# Varying a nanobody against an Acinetobacter DUF1905 protein

The target is a DUF1905 domain-containing protein from Acinetobacter. The site considered here spans strands and loops bearing aromatic, aliphatic and charged side chains.

Target sequence: MIDNERQFSVESTVQRYSGAGGWHYVIVPKKQAMEIKNYLLQRQSWGLISVTVTVGQSVWKTSIFPDKQSEGYLLPLKAEIRNKEKIYLGDSILFSIALSV

Starting nanobody: QVQLQESGGGLVQAGGSLRLSCTTSGFTFLDSLLSWFRQAPGEEREFVGAIFVPVGITDYADSVKGRFTISRDNAKNTFYLQMNSLKTEDTAVYYCAKGNDFAIFNRPGNMDYWGQGTQVTVSS

Co-folded model of the target and the binder:
């Protein structure tokens, strides 16, 4: 019980949501999603999870959203971040998530 | 410039229903995480619920789960708060709000833009 901040490393493929807007996202897979859920059972949560994300040289705060199909979480990738890190549809990227709560 | 405008407030009997609307402009609605808050007299603003517009995923404060539902109409750049089984403790001014990023959606201090509010009064 030494570290009060939890980090999760994920490798996932960049996808584009097919609705209007066409924004990009990655999936936090079921394994890491379950680890996140188990950690949060000891803390109050409002369902959507506030996180700090690291990809390459970029660090930013955002929220992750439950995804029924994958039983994981959906992490949106803003255009600003994608442009800075040269991230394109179909890329496999490595990112880490730190829980803000 | 970002604008949010609530409508649909009013007086309603306990057990009744009311639907609030928040019409938005000045930002890309389909890339948004939008929230409802409320403020009772003498109290601080309280989180009610939020919607991640692109996929329609919602989250709610425990006090309203099962009674309130958030939805959206992407064509109208509008999201809604359907309030059912209203209680006198739901009496408040209701606000829609937006932050500049997705980091914090449930704390009033993290919101950058607010509507002017609409009064909901639930009588016993």
């Amino acid at each position: 019980m030494i570290d009060n901040e939890r980090q999760f490393s994920v490798e996932s493929t960049v996808q584009r949501y097919s609705g209007a807007g066409g924004w990009h996202y990655v999936i936090v897979p079921k394994k890491q999603a379950m680890e996140i859920k188990n950690y949060l059972l000891q803390r109050q949560s409002w369902g959507l999870i506030s996180v700090t994300v690291t990809v390459g040289q970029s660090v930013w705060k955002t929220s992750i959203f439950p995804d029924k199909q994958s039983e994981g979480y959906l992490l949106p990738l803003k255009a600003e971040i994608r442009n800075k890190e040269k991230i394109y549809l179909g890329d496999s990227i490595l990112f880490s998530i730190a829980l803000s709560v | 410039q970002v604008q949010l405008q609530e409508s649909g407030g009013g007086l309603v009997q306990a057990g009744g229903s009311l639907r609030l609307s928040c019409t938005t402009s000045g930002f890309t609605f389909l890339d948004s995480l939008l929230s409802w808050f409320r403020q009772a007299p003498g109290e601080e603003r309280e989180f009610v619920g939020a919607i991640f517009v692109p996929v329609g995923i919602t989250d709610y404060a425990d006090s309203v789960k099962g009674r309130f539902t958030i939805s959206r109409d992407n064509a109208k750049n509008t999201f809604y708060l359907q309030m059912n089984s209203l209680k006198t403790e739901d009496t408040a001014v209701y606000y829609c709000a937006k932050g500049n990023d997705f980091a914090i959606f449930n704390r009033p201090g993290n919101m950058d833009y607010w509507g002017q509010g609409t009064q909901v009064t639930v009588s016993s």

Every structure and binding outcome below is computed rather than measured. Residues are numbered sequentially along each chain, without an antibody scheme. Each step mutates the best nanobody so far, called the parent sequence, and is compared with it.

## Step 1: p.Phe52Val, p.Ile57Tyr, p.Asn110Glu

Together, p.Phe52Val and p.Ile57Tyr in CDR2 and p.Asn110Glu in CDR3 give a large predicted gain. The starting nanobody cannot be placed reliably on the target. Now Val52 rests against target Phe65, Tyr57 covers target Gly47, Leu48, Phe65 and Pro66, and Glu110 has no consistent partner. A better hydrophobic fit is plausible, though no mutation is isolated. All three are carried forward.

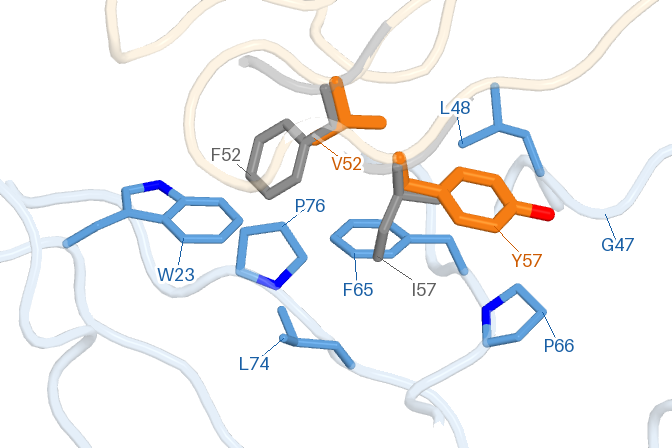
p.Ile57Tyr and p.Phe52Val beside target Leu48, Phe65 and Pro66, with old side chains gray, new ones orange and target residues blue. Only one of the repeated predictions is pictured each time, with dashes for its possible hydrogen bonds; only those that persist from model to model count as bonds in the text.

## Step 2: p.Phe102His

The CDR3 mutation p.Phe102His ranks lower. Phe102 lies against target Trp23, Thr62 and Pro76, while its backbone hydrogen-bonds to target Ser63. Histidine keeps that bond and adds a backbone-to-backbone one, but loses the packing, suggesting that this surface prefers a larger, less polar ring. The parent sequence stays.

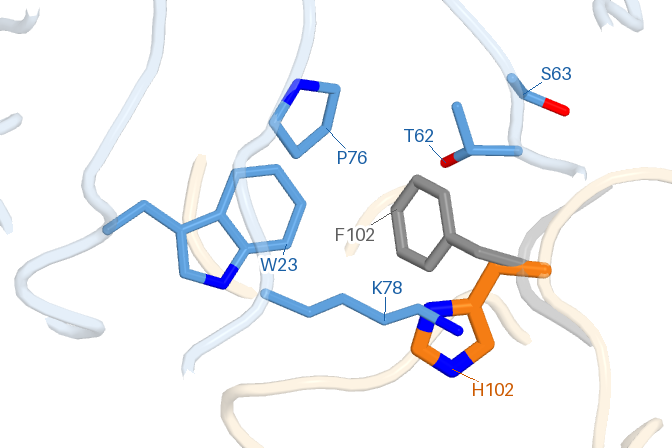
p.Phe102His with target Trp23, Thr62, Ser63 and Pro76.

## Step 3: p.Asp59Pro, p.Phe102Val, p.Phe105Glu

Combining p.Asp59Pro, p.Phe102Val and p.Phe105Glu brings a large predicted loss. In CDR2, proline still touches target Leu48 but gives up Asp59's contact with target Trp46 and its hydrogen bonds to the target backbone at Gly47 and Leu48. In CDR3, Val102 reaches only target Trp23, and position 105 trades target Leu48 for a hydrogen bond to Ser50.

New contacts elsewhere, including a salt bridge from binder Asp101 to target Lys78, apparently cannot compensate. None of the mutations is kept.

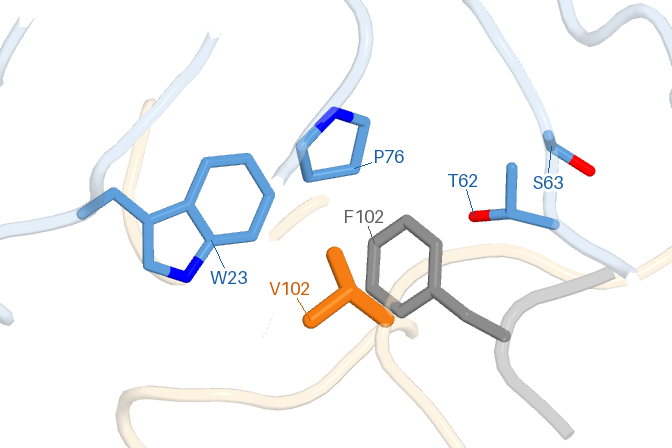
p.Phe102Val with target Trp23, Thr62 and Pro76.

## Step 4: p.Asp101Lys

With p.Asp101Lys in CDR3, the nanobody is predicted to bind much more weakly. Asp101 only grazes target Lys61, yet the variant has no dependable placement. Repulsion from the target's nearby lysines is a reasonable inference. Aspartate stays.

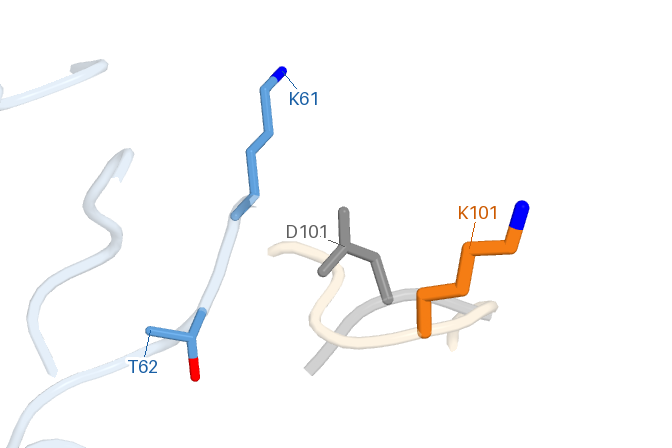
p.Asp101Lys laid onto the parent's pose, near target Lys61 and Thr62.

## Step 5: p.Tyr57Leu, p.Asp101Asn, p.Asn106Leu

The variant carrying p.Tyr57Leu, p.Asp101Asn and p.Asn106Leu ranks far lower and is dropped. It removes the ring lying against target Leu48 and Phe65, the negative charge near target Lys61, and a CDR3 amide that brushes target Trp46. Its pose is uncertain, and any of these changes could contribute.

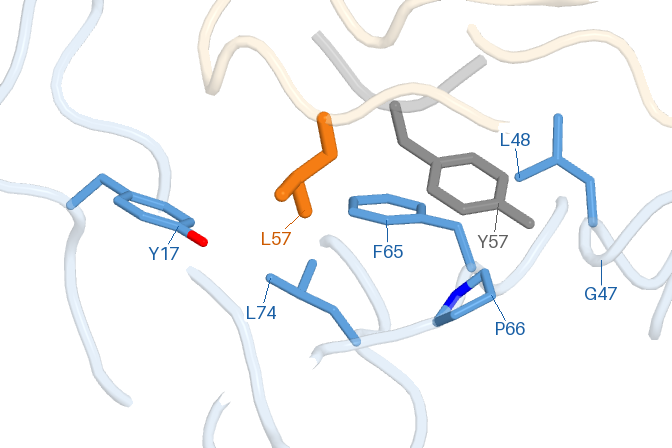
p.Tyr57Leu with target Gly47, Leu48, Phe65 and Pro66.

## Step 6: p.Leu30Phe

In CDR1, p.Leu30Phe is predicted to destabilize the complex. Leucine hardly reaches target Ala20, whereas phenylalanine makes fuller contact, so the contacts do not explain the loss. Leucine is retained.

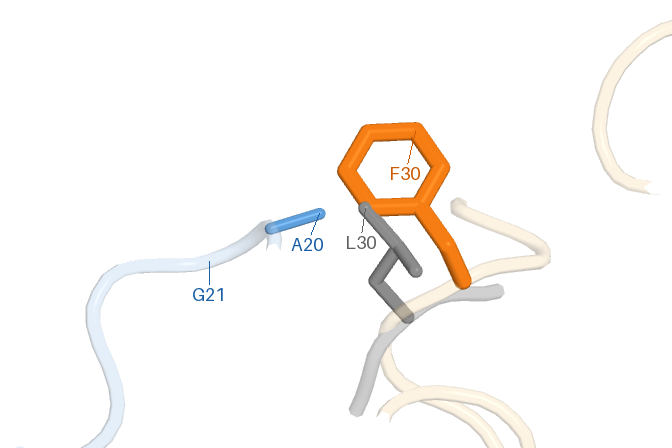
p.Leu30Phe beside target Ala20 and Gly21.

## Step 7: p.Phe105Tyr

The mutation p.Phe105Tyr produces a large predicted loss. Phe105 leans on target Leu48, but with tyrosine the nanobody's position becomes unclear. The added hydroxyl may be crowded, or costly to bury at this nonpolar contact. The parent sequence is unchanged.

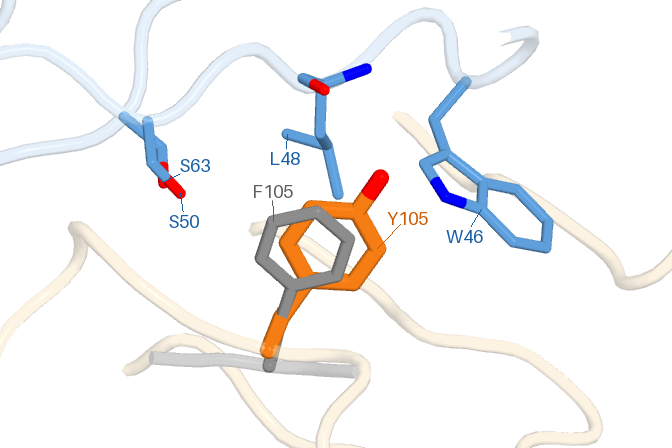
p.Phe105Tyr laid onto the parent's pose, near target Trp46, Leu48 and Ser50.

## Step 8: p.Val52Asn, p.Asp59Ile

Pairing p.Val52Asn with p.Asp59Ile is predicted to destabilize the complex greatly, and no reliable pose emerges. Asparagine puts a polar group where valine meets target Phe65, while isoleucine's side chain cannot reproduce Asp59's hydrogen bonds to the target backbone. Either could be responsible, and neither is kept.

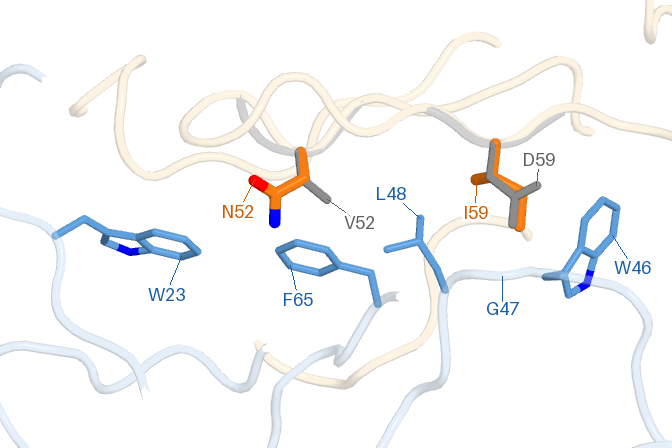
p.Asp59Ile and p.Val52Asn laid onto the parent's pose, near target Gly47, Leu48 and Phe65.

## Step 9: p.Asp31Ser, p.Ala50Gly, p.Phe105Ser

With p.Asp31Ser, p.Ala50Gly and p.Phe105Ser, the design ranks far lower and is set aside. In the parent, Asp31 in CDR1 skims target Trp23, while Ala50 in CDR2 lightly touches target Leu48, the partner of binder Phe105. All three side chains shrink, and the placement becomes doubtful. Reduced cover of target Leu48 is one possible cause.

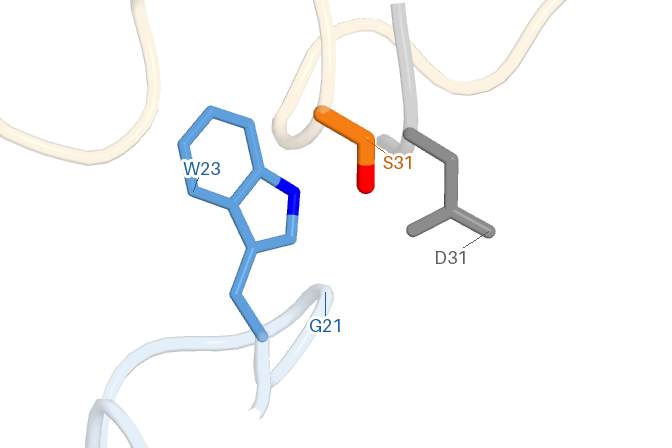
p.Asp31Ser beside target Gly21 and Trp23.

## Step 10: p.Leu30Val, p.Val52Tyr

A nanobody with p.Leu30Val and p.Val52Tyr is predicted to bind far more weakly, with no settled orientation. Leu30 has only marginal contact with target Ala20, while Val52 sits against target Phe65, where tyrosine may be too bulky. The two effects cannot be separated, and the parent sequence stands.

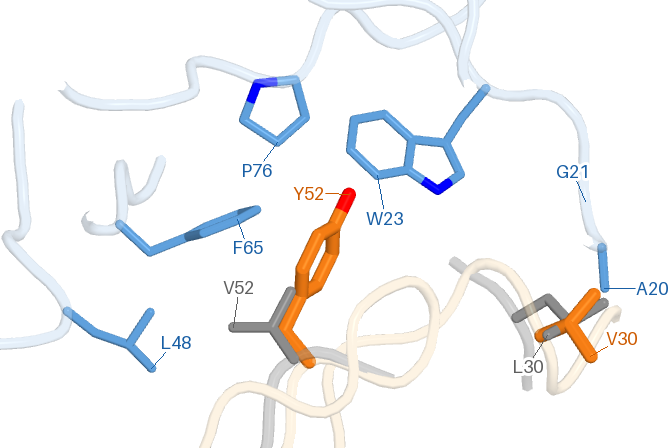
p.Val52Tyr and p.Leu30Val with target Ala20, Trp23 and Phe65.

## Step 11: p.Asp101Tyr

On its own, p.Asp101Tyr gives a large predicted loss. Tyrosine lies against target Lys78, replacing aspartate's faint contact with target Lys61. Lysine, asparagine and tyrosine at binder position 101 all occur in much poorer variants, suggesting that negative charge matters more here than contact area. Aspartate remains.

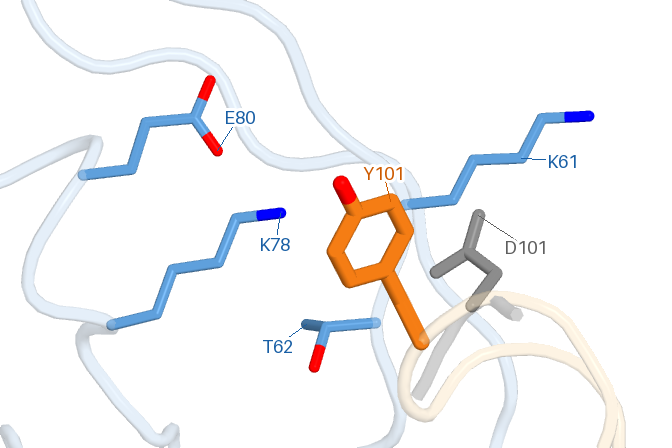
p.Asp101Tyr with target Lys61, Lys78 and Glu80.

## Step 12: p.Val55Pro, p.Phe102Tyr

The combination of p.Val55Pro and p.Phe102Tyr ranks far lower and cannot be positioned with confidence. In the parent, Val55 contacts target Tyr17, Trp23 and Phe65. Proline may distort CDR2, or tyrosine's hydroxyl may fit poorly where Phe102 meets target Trp23 and Pro76. Both are discarded.

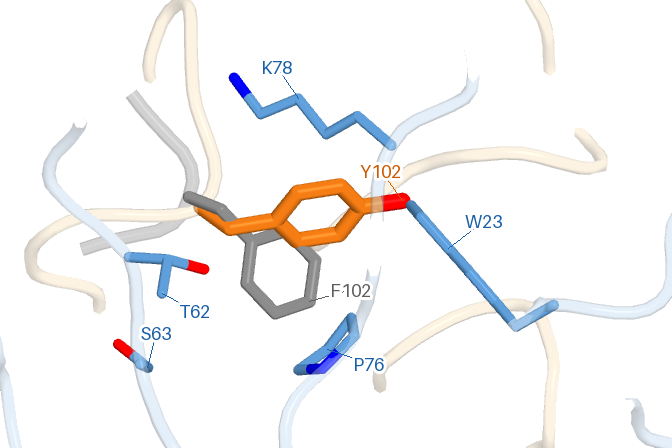
p.Phe102Tyr with target Trp23, Ser63 and Pro76.

## Step 13: p.Val52Arg

Introducing p.Val52Arg is predicted to destabilize the complex severely. Valine's contact with target Phe65 gives way to an unresolved pose. Phenylalanine, asparagine and tyrosine here also accompany poor outcomes, so the space probably suits a small nonpolar residue. Valine stays.

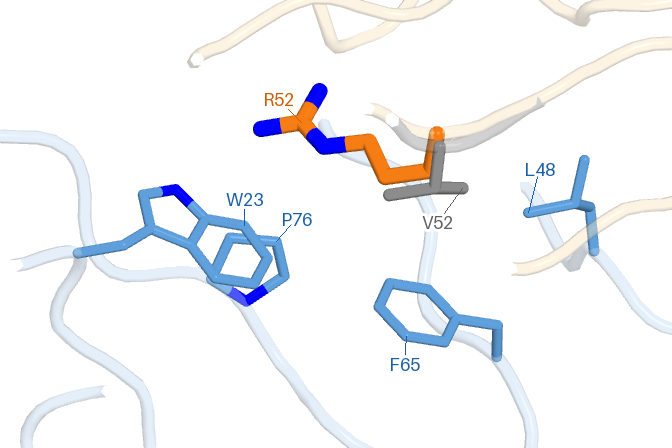
p.Val52Arg laid onto the parent's pose, near target Trp23, Leu48 and Phe65.

## Step 14: p.Ile104Gly

In CDR3, p.Ile104Gly yields a predicted gain. Neither residue consistently touches the target, but binder Asp101 now forms a salt bridge with target Lys78. Glycine may let the loop adopt a shape that brings these charges together. This variant becomes the parent sequence.

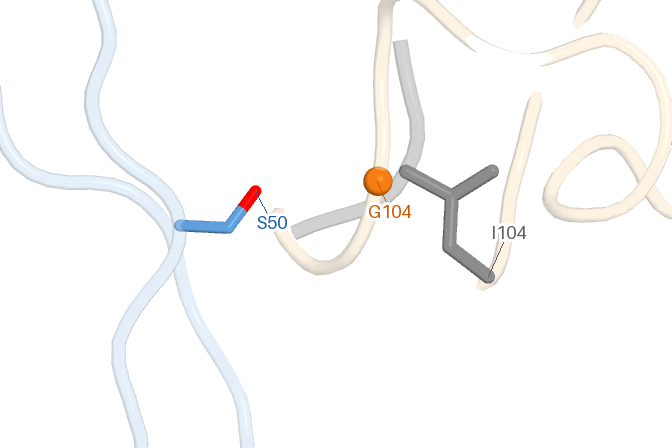
p.Ile104Gly with target Ser50.

## Step 15: p.Pro54Leu, p.Tyr57Phe

With p.Pro54Leu and p.Tyr57Phe in CDR2, the nanobody is predicted to bind more tightly. Leu54 keeps proline's contact with target Trp23 and also reaches target Tyr17. Phe57 retains all of tyrosine's partners, suggesting that the hydroxyl is dispensable.

Elsewhere, target Trp23 gains a hydrogen bond from binder Asp31 and contact with binder Val52, while binder Leu33 meets target Leu48. Fuller hydrophobic cover may explain the result, though the credit belongs to the pair. Both are carried forward.

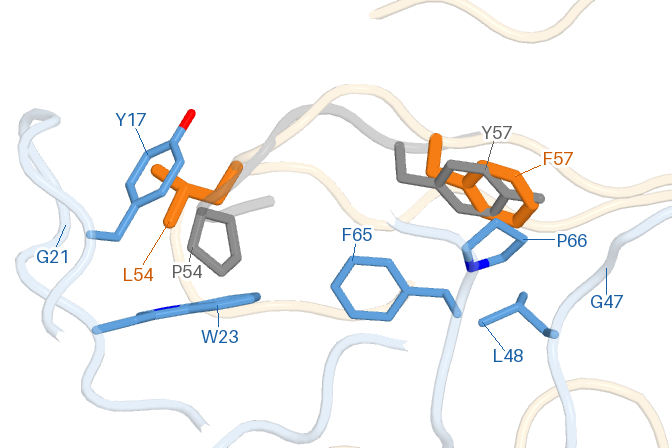
p.Tyr57Phe and p.Pro54Leu with target Tyr17, Trp23, Leu48 and Phe65.

## Step 16: p.Phe57Arg

The mutation p.Phe57Arg ranks far lower. Arginine still touches target Phe65 and Pro66 and hydrogen-bonds to the latter's backbone, but leaves target Gly47 and Leu48. Although binder Leu30 gains contact with target Ala20, CDR3 loses its salt bridge to target Lys78 and its backbone pairing with target Ser63. A flat ring at 57 may therefore help seat the whole nanobody. Phenylalanine is retained.

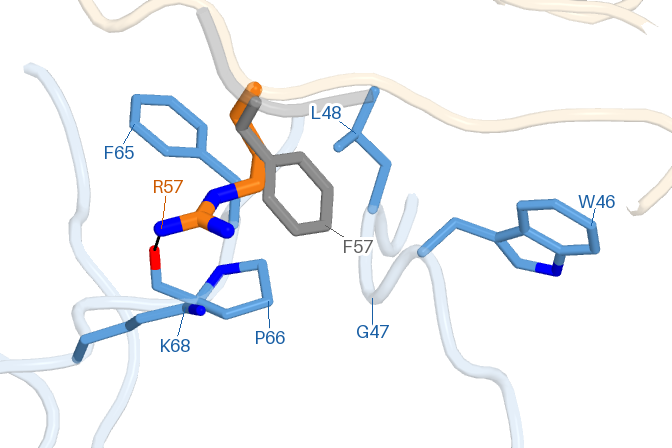
p.Phe57Arg with target Gly47, Leu48, Phe65 and Pro66.

## What this target wants from a binder

The best design comes from step 15 and ranks far higher than the start, with a confidently predicted interface. It carries p.Phe52Val, p.Pro54Leu, p.Ile57Phe, p.Ile104Gly and p.Asn110Glu.

Final nanobody: QVQLQESGGGLVQAGGSLRLSCTTSGFTFLDSLLSWFRQAPGEEREFVGAIVVLVGFTDYADSVKGRFTISRDNAKNTFYLQMNSLKTEDTAVYYCAKGNDFAGFNRPGEMDYWGQGTQVTVSS

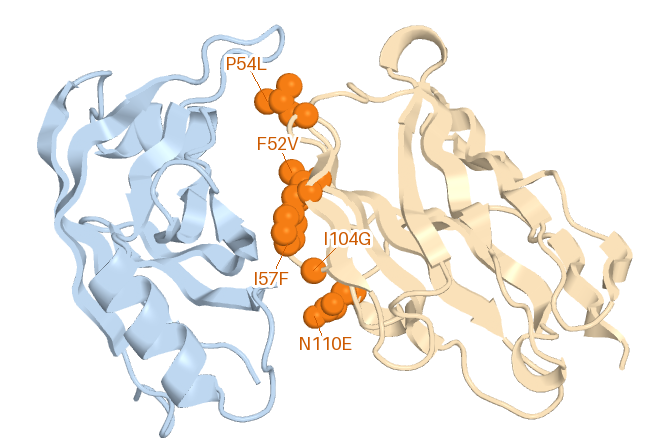
The final complex, with the target pale blue, the binder pale orange and side chains that differ from the start as orange spheres.

The predictions favor a hydrophobic CDR2. Compact Val52 and aliphatic Leu54 and Val55 cover the target's Tyr17, Trp23 and Phe65, while an aromatic ring at 57 spans target Gly47, Leu48, Phe65 and Pro66. Binder Asp59 hydrogen-bonds to the backbone of target Leu48, and CDR1 adds support through Asp31 and Leu33.

In CDR3, they favor a negative charge at 101 facing target Lys78, glycine at 104, and phenylalanines at 102, against target Trp23, Thr62 and Pro76, and at 105, against target Leu48.

They argue against bulk or polarity at binder position 52, arginine at 57, phenylalanine at 30, removing the charge at 101, and replacing Phe102 or Phe105, even with a similar ring.